User: The target is the Gamma-glutamylcyclotransferase AIG2-like domain-containing protein from Ectothiorhodospiraceae.

Target sequence: MGPRELFVYGTLIHGAPDPTVREAMDRYALMGPRAWVRGELLDLGPYPGAIPATRSDSRIEGRIVTLLQPKRLLPLLDDYEGATPHRPEAGLYRREVVRARPGKGPPRPVWIYWLNRVPRNAVRLPDGRWPA

Starting minibinder: MDELEELFRRALEEAEKMPAEDLIGFYFRMRGTFWEHANARAASSGDEDAAAEAKRLIAELRRFILERLAEDDDD

Reply: All structures and binding effects described here are computed predictions, not experimental measurements.

User: The first trial is R62D, in the binder's helix 3. What happens?

Reply: R62 lies against target G82 and L92. With aspartate there, predicted binding is much weaker. D62 hardly reaches either residue, and target L92 loses its contact with binder F28 while gaining one with binder L66. Both the shorter reach and the negative charge near target D79 may contribute. The starting design remains the reference, the best design so far, on which each trial builds.

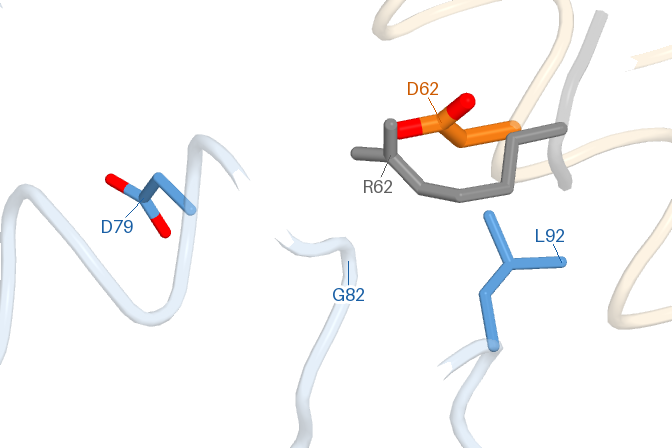
R62D beside target D79, G82 and L92, with the old side chain in gray, the new one in orange and target residues in blue. Only one of the repeated predictions is pictured each time, with dashes for its possible hydrogen bonds; the text follows the consensus of the predictions, so the two can differ.

User: What about E21Y/I24T/G32R/L69F?

Reply: In helix 2, E21 touches target R120, I24 meets target R117 and P119, and G32 only grazes target P46 and Y47. L69, in helix 3, rests on target R117. The combination is computed to be unfavorable. Y21 keeps its partner, R32 reaches target P46, and F69 adds a backbone hydrogen bond to target R117, which T24 no longer touches. The salt bridge from binder D22 to target R120 also disappears. These losses may outweigh the gains, but no single mutation can be blamed.

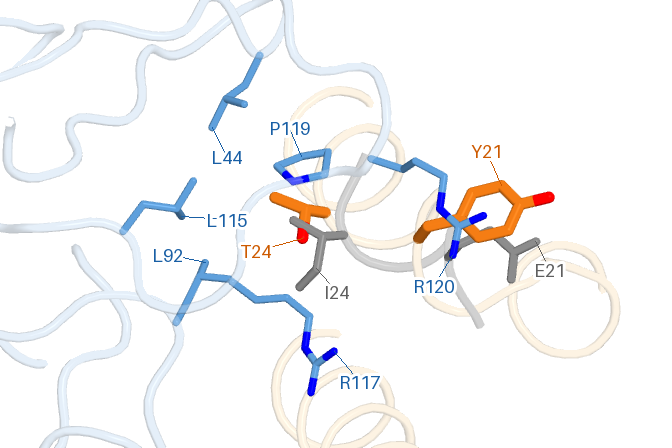
I24T and E21Y near target R117, P119 and R120.

User: And L69I alone?

Reply: L69 leans on target R117 from helix 3. Predicted binding is essentially unchanged, so the reference keeps leucine. Isoleucine makes the same contact, suggesting that the branching of the side chain matters little here.

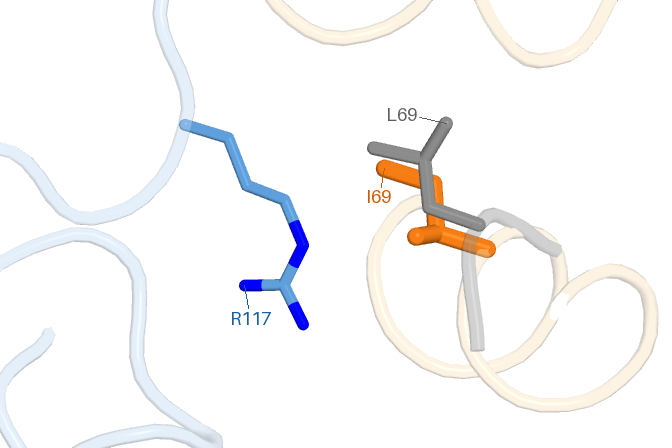
L69I next to target R117.

User: What does I24K do?

Reply: I24, in helix 2, sits against the target loop residues R117 and P119. This mutation is computed to be strongly unfavorable. No reliable bound arrangement emerges, so new contacts cannot be described. Plausibly, lysine gives up a compact hydrophobic fit while bringing positive charge close to target R117.

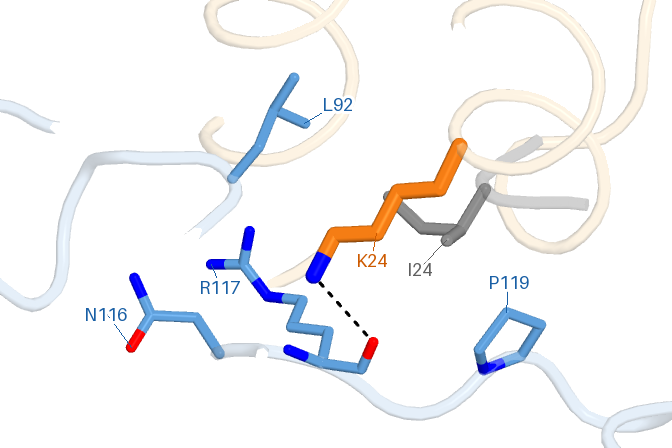
I24K with target L92, N116, R117 and P119.

User: How does L69E fare?

Reply: The helix 3 leucine has target R117 as its partner. With glutamate, predicted binding stays about level, and the mutation is not kept. E69 forms a salt bridge to that arginine, but binder D73 loses its own, so one ion pair seems simply to replace another.

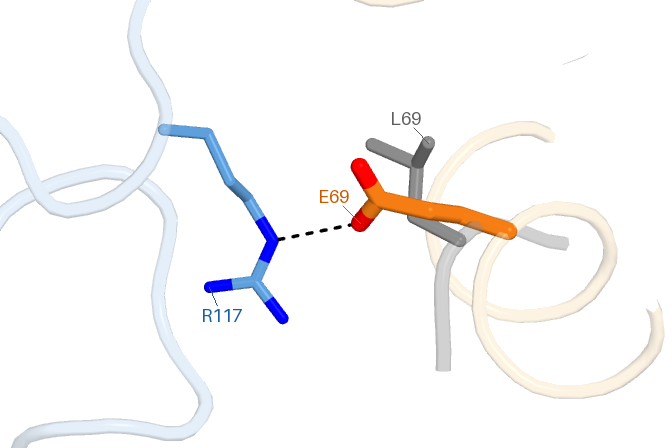
L69E beside target R117.

User: What about E21R, in helix 2?

Reply: E21 lies alongside target R120. Predicted binding is weaker with arginine. The binder shifts, R21 makes only glancing contacts, and binder D22 loses its salt bridge to target R120. Repulsion between the two arginines is a likely cause.

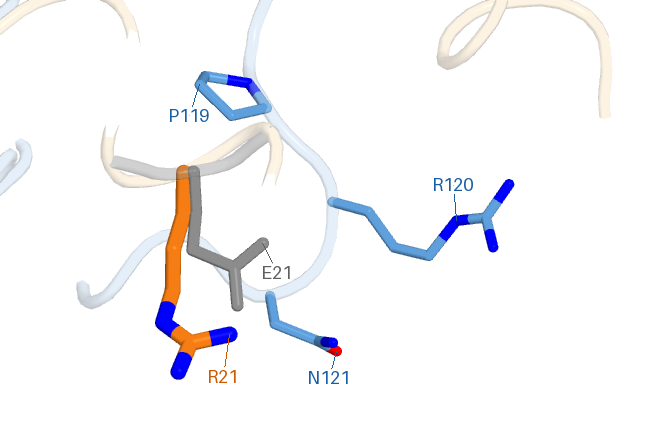
E21R near target P119, R120 and N121, with the old binder overlaid on the new pose.

User: What comes of R31N?

Reply: From helix 2, R31 touches target Y47 and Y80 and hydrogen-bonds to the latter's backbone. The mutation is computed to be roughly neutral, leaving the reference as it is. N31 stays against target Y47 and hydrogen-bonds to it, which may make up for losing target Y80.

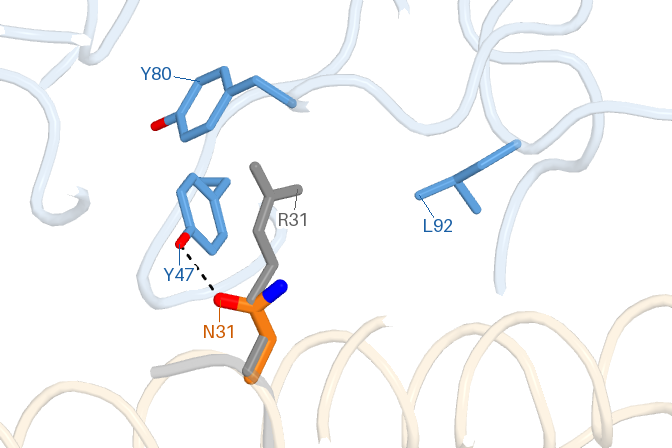
R31N among target Y47, Y80 and L92.

User: And R62K?

Reply: The helix 3 arginine contacts target G82 and L92. Lysine makes predicted binding much weaker. K62 still touches target L92 and gains a salt bridge and a backbone hydrogen bond with target D79, but it leaves target G82. As with R62D, binder F28 loses target L92. Positive charge alone appears insufficient, and arginine's length and flat guanidinium group may support the local packing.

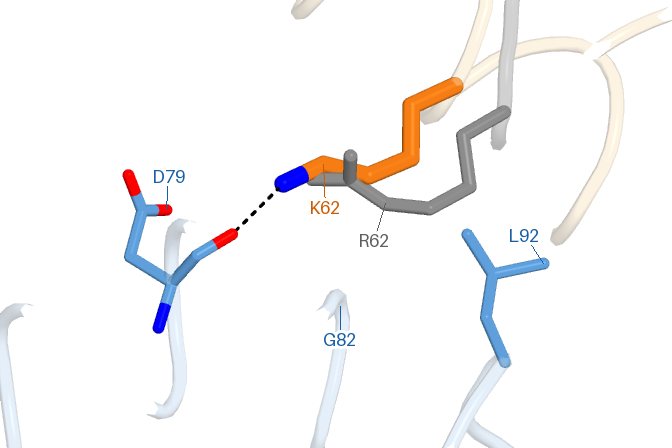
R62K with target D79, G82 and L92.

User: How about E21F?

Reply: E21 meets target R120 from helix 2. The swap is computed to be unfavorable. Phenylalanine touches the same residue, so the contacts do not explain the result. Taken with E21R and the combination containing E21Y, it suggests that negative charge is useful near this target arginine.

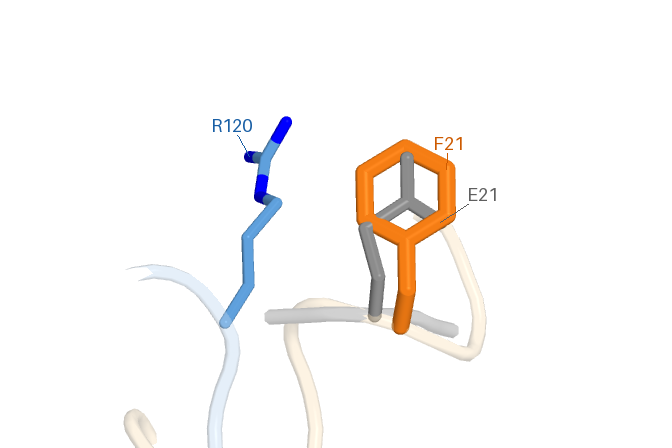
E21F next to target R120.

User: What happens with D22I/G25Y/W35I/N39F, all in helix 2?

Reply: D22 forms a salt bridge with target R120, and G25 scarcely reaches target P119. W35 covers target P17, D18 and P19, while N39 hydrogen-bonds to the backbone of target P17. Predicted binding is far weaker. Y25 meets target L44 and P119, I35 retains target P17 and D18, and F39 touches target P19, but I22 has no stable partner. Binder K55 also loses its salt bridge to target D18. Trading polar interactions for hydrophobic contact may be the cost, though the individual effects cannot be separated.

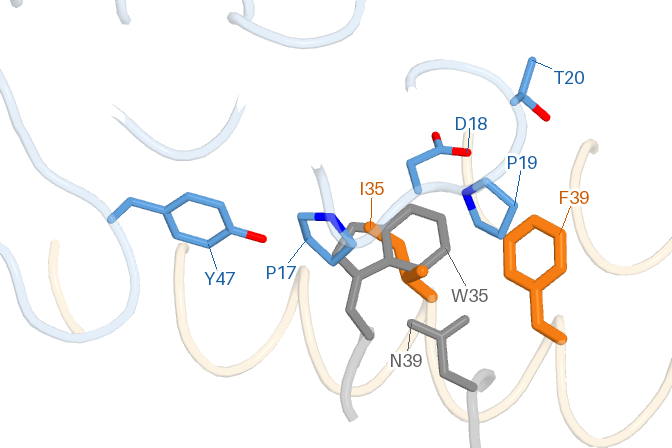
W35I and N39F around target P17, D18, P19 and T20.

User: What about F28Y?

Reply: F28 projects from helix 2 into a cluster of target L44, Y47, L92, Y93 and L115. Tyrosine is computed to be highly unfavorable. The binder can no longer be placed with confidence. The only addition is a hydroxyl, which may crowd this largely hydrophobic site or be buried without a hydrogen-bond partner.

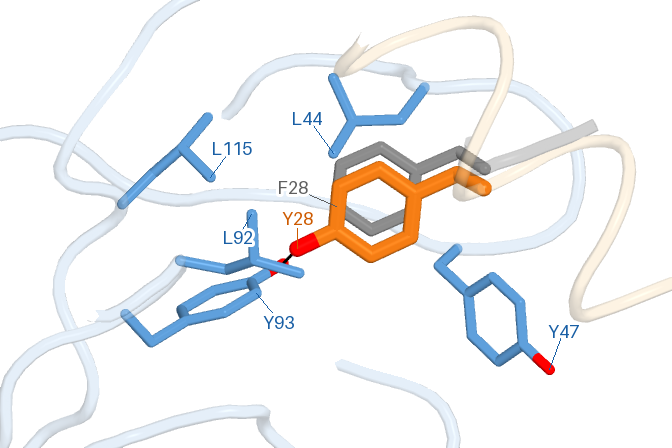
F28Y with target L44, Y47, L92, Y93 and L115.

User: And G32A?

Reply: G32, in helix 2, makes only faint contact with target P46 and Y47. With alanine, predicted binding is stronger, and this design becomes the reference. The new methyl group rests against both residues, probably filling a small gap. Alanine also favors a helix more than glycine does, which could steady this part of the binder.

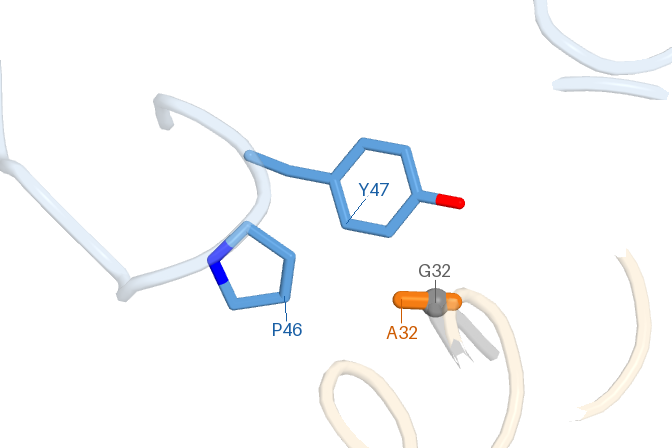
G32A beside target P46 and Y47.

User: How does I24Y/F28W/R31H/L66M compare with that reference?

Reply: In helix 2, I24 now touches target L92, R117 and P119, F28 occupies its hydrophobic cluster, and R31 meets target Y47 and Y80. L66, in helix 3, contacts target G91. Together the mutations leave predicted binding much weaker and are dropped. Most contacts survive, H31 hydrogen-bonds to target Y47, and M66 adds target L92, but W28 lacks the contact with target L115. The larger rings may fit poorly, although this trial isolates none of the changes.

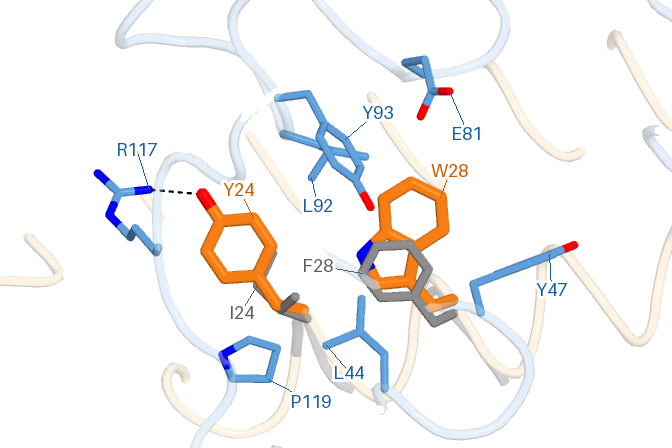
F28W and I24Y among target L44, Y47, L92, Y93, R117 and P119.

User: What does K55N do?

Reply: K55, in helix 3, forms salt bridges with target D18 and D79. Replacing it is computed to be unfavorable. The shorter, neutral asparagine makes neither bridge and only brushes target D18, so this acidic patch seems to call for a long, positively charged side chain.

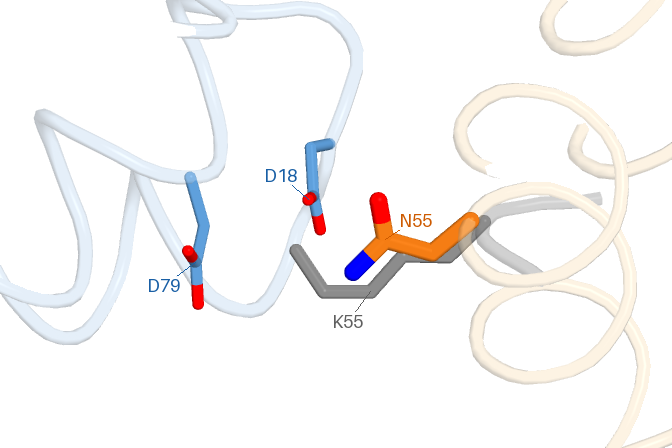
K55N near target D18 and D79.

User: How about Y27L?

Reply: Y27 sits in helix 2 against target L92. The mutation is computed to be favorable and joins G32A in the reference. L27 keeps that contact, binder L66 now also reaches target L92, and binder R31 no longer rests against target Y80. The smaller aliphatic side chain may let the helices settle more closely around the target leucine.

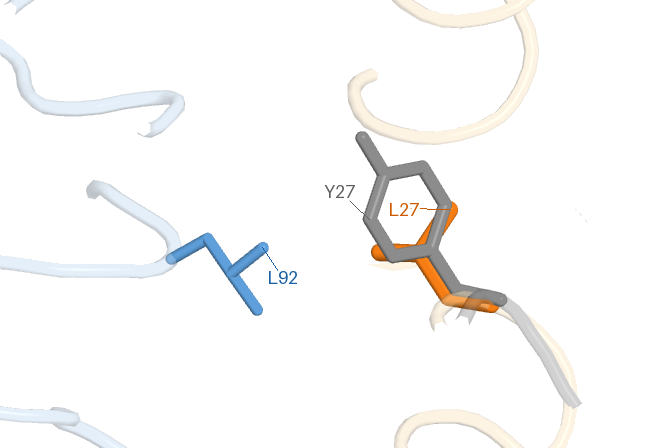
Y27L next to target L92.

User: What about R31M/A51P/K55R/A59R?

Reply: R31, in helix 2, now touches target Y47 and L92 and hydrogen-bonds to the backbone of target Y80. In helix 3, A51 meets target P19, K55 bridges target D18 and D79, and A59 has no consistent partner. Predicted binding is stronger, so all four mutations enter the reference.

M31 and P51 preserve the nonpolar contacts at their positions. R55 pairs with target D18 and hydrogen-bonds to target T20, while R59 forms a salt bridge with target D79. Binder R62 gains a hydrogen bond to that aspartate's backbone, and binder W35 loses target P19. Giving each aspartate its own arginine may help, but the credit belongs to the set.

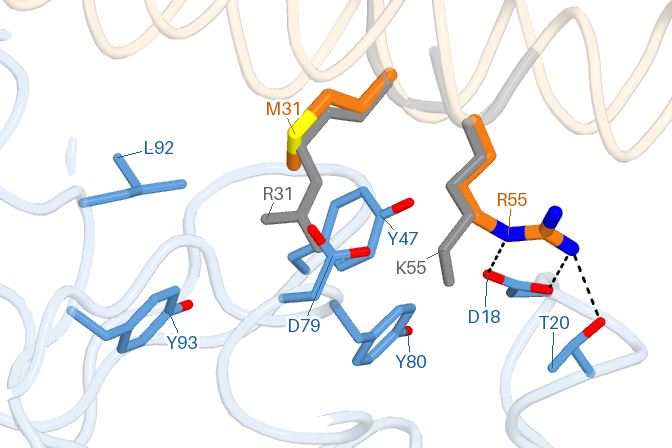
R31M and K55R with target D18, T20, Y47, D79 and L92.

User: What happens with R9E?

Reply: R9 is in helix 1 and has no lasting contact with the target. There is no appreciable change in predicted binding, and arginine stays. E9 finds no partner either, probably because it lies outside the interface.

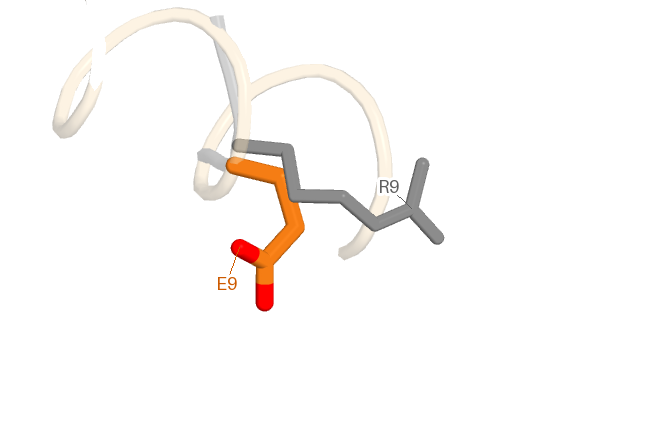
R9E, with no target residue near enough to show.

User: And R59Y?

Reply: R59, in helix 3, lies against target D79 and forms a salt bridge with it. Tyrosine is computed to be very unfavorable and is not kept. The binder adopts a different pose, in which Y59 touches target P17, Y47 and Y80 and hydrogen-bonds to the last. Those contacts apparently cannot replace the ion pair and the arrangement it supports.

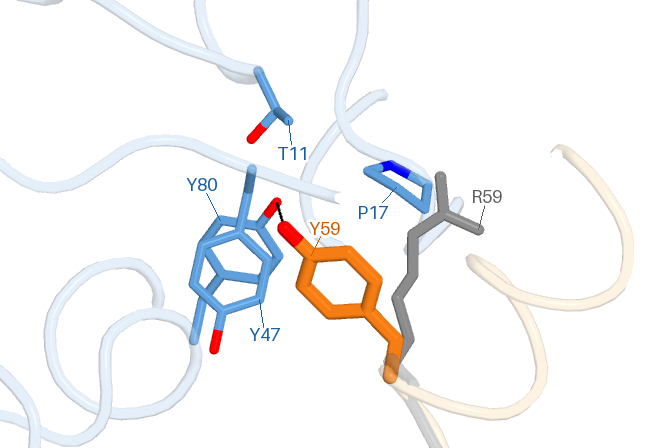
R59Y near target T11, P17, Y47 and Y80, with the old binder overlaid on the new pose.

User: What does D72A do?

Reply: D72, near the end of helix 3, makes no persistent target contact. Predicted binding is about the same, so the reference stands. Alanine does not engage the target either, suggesting that this charge contributes little.

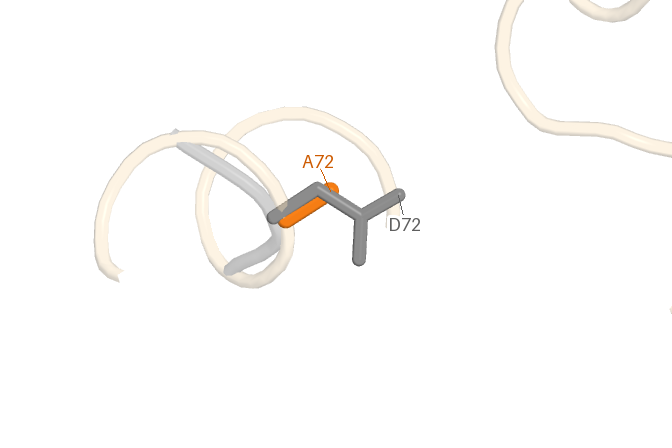
D72A, with no target residue close enough to appear.

User: Which design is best overall, and what does this target want from a binder?

Reply: The best carries Y27L/R31M/G32A/A51P/K55R/A59R. Its predicted binding is much stronger than the starting design's, and its interface is modelled with confidence.

Final sequence: MDELEELFRRALEEAEKMPAEDLIGFLFRMMATFWEHANARAASSGDEDAPAEARRLIRELRRFILERLAEDDDD

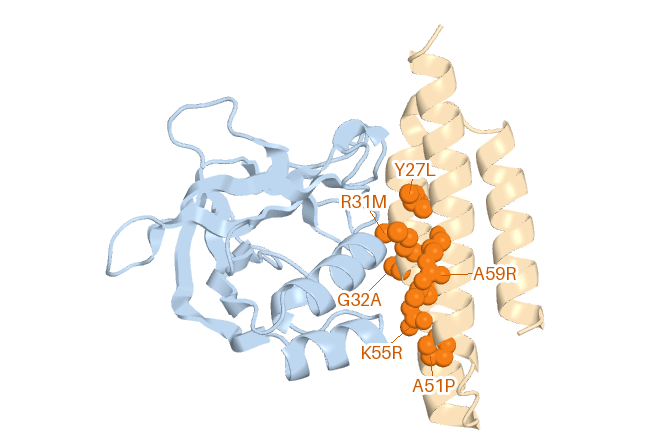
The whole final complex, with the target in pale blue, the binder in pale orange and side chains that differ from the start as orange spheres.

The predictions favor a closely fitted hydrophobic face on binder helix 2. That means phenylalanine at 28 among target L44, Y47, L92, Y93 and L115, isoleucine at 24 by target R117 and P119, leucine at 27 against target L92, and alanine at 32 beside target P46. Binder position 31 is more tolerant, accepting asparagine alone or methionine in combination.

Around that face, they favor complementary charge: acidic binder residues at 21 and 22 near target R120, and long basic ones at 55 and 59 facing target D18 and D79. At binder position 62, arginine is preferred even over lysine. Binder W35 and N39 remain against the target's P17 region, though neither is tested alone, while the substitutions tried singly at 9, 69 and 72 make little difference.

The predictions argue against tyrosine at binder position 28, positive charge at 21 or 24, aromatic rings at 21 or 59, and a short neutral residue at 55. An added contact or salt bridge does not by itself mean stronger predicted binding, especially when an existing one is lost in exchange.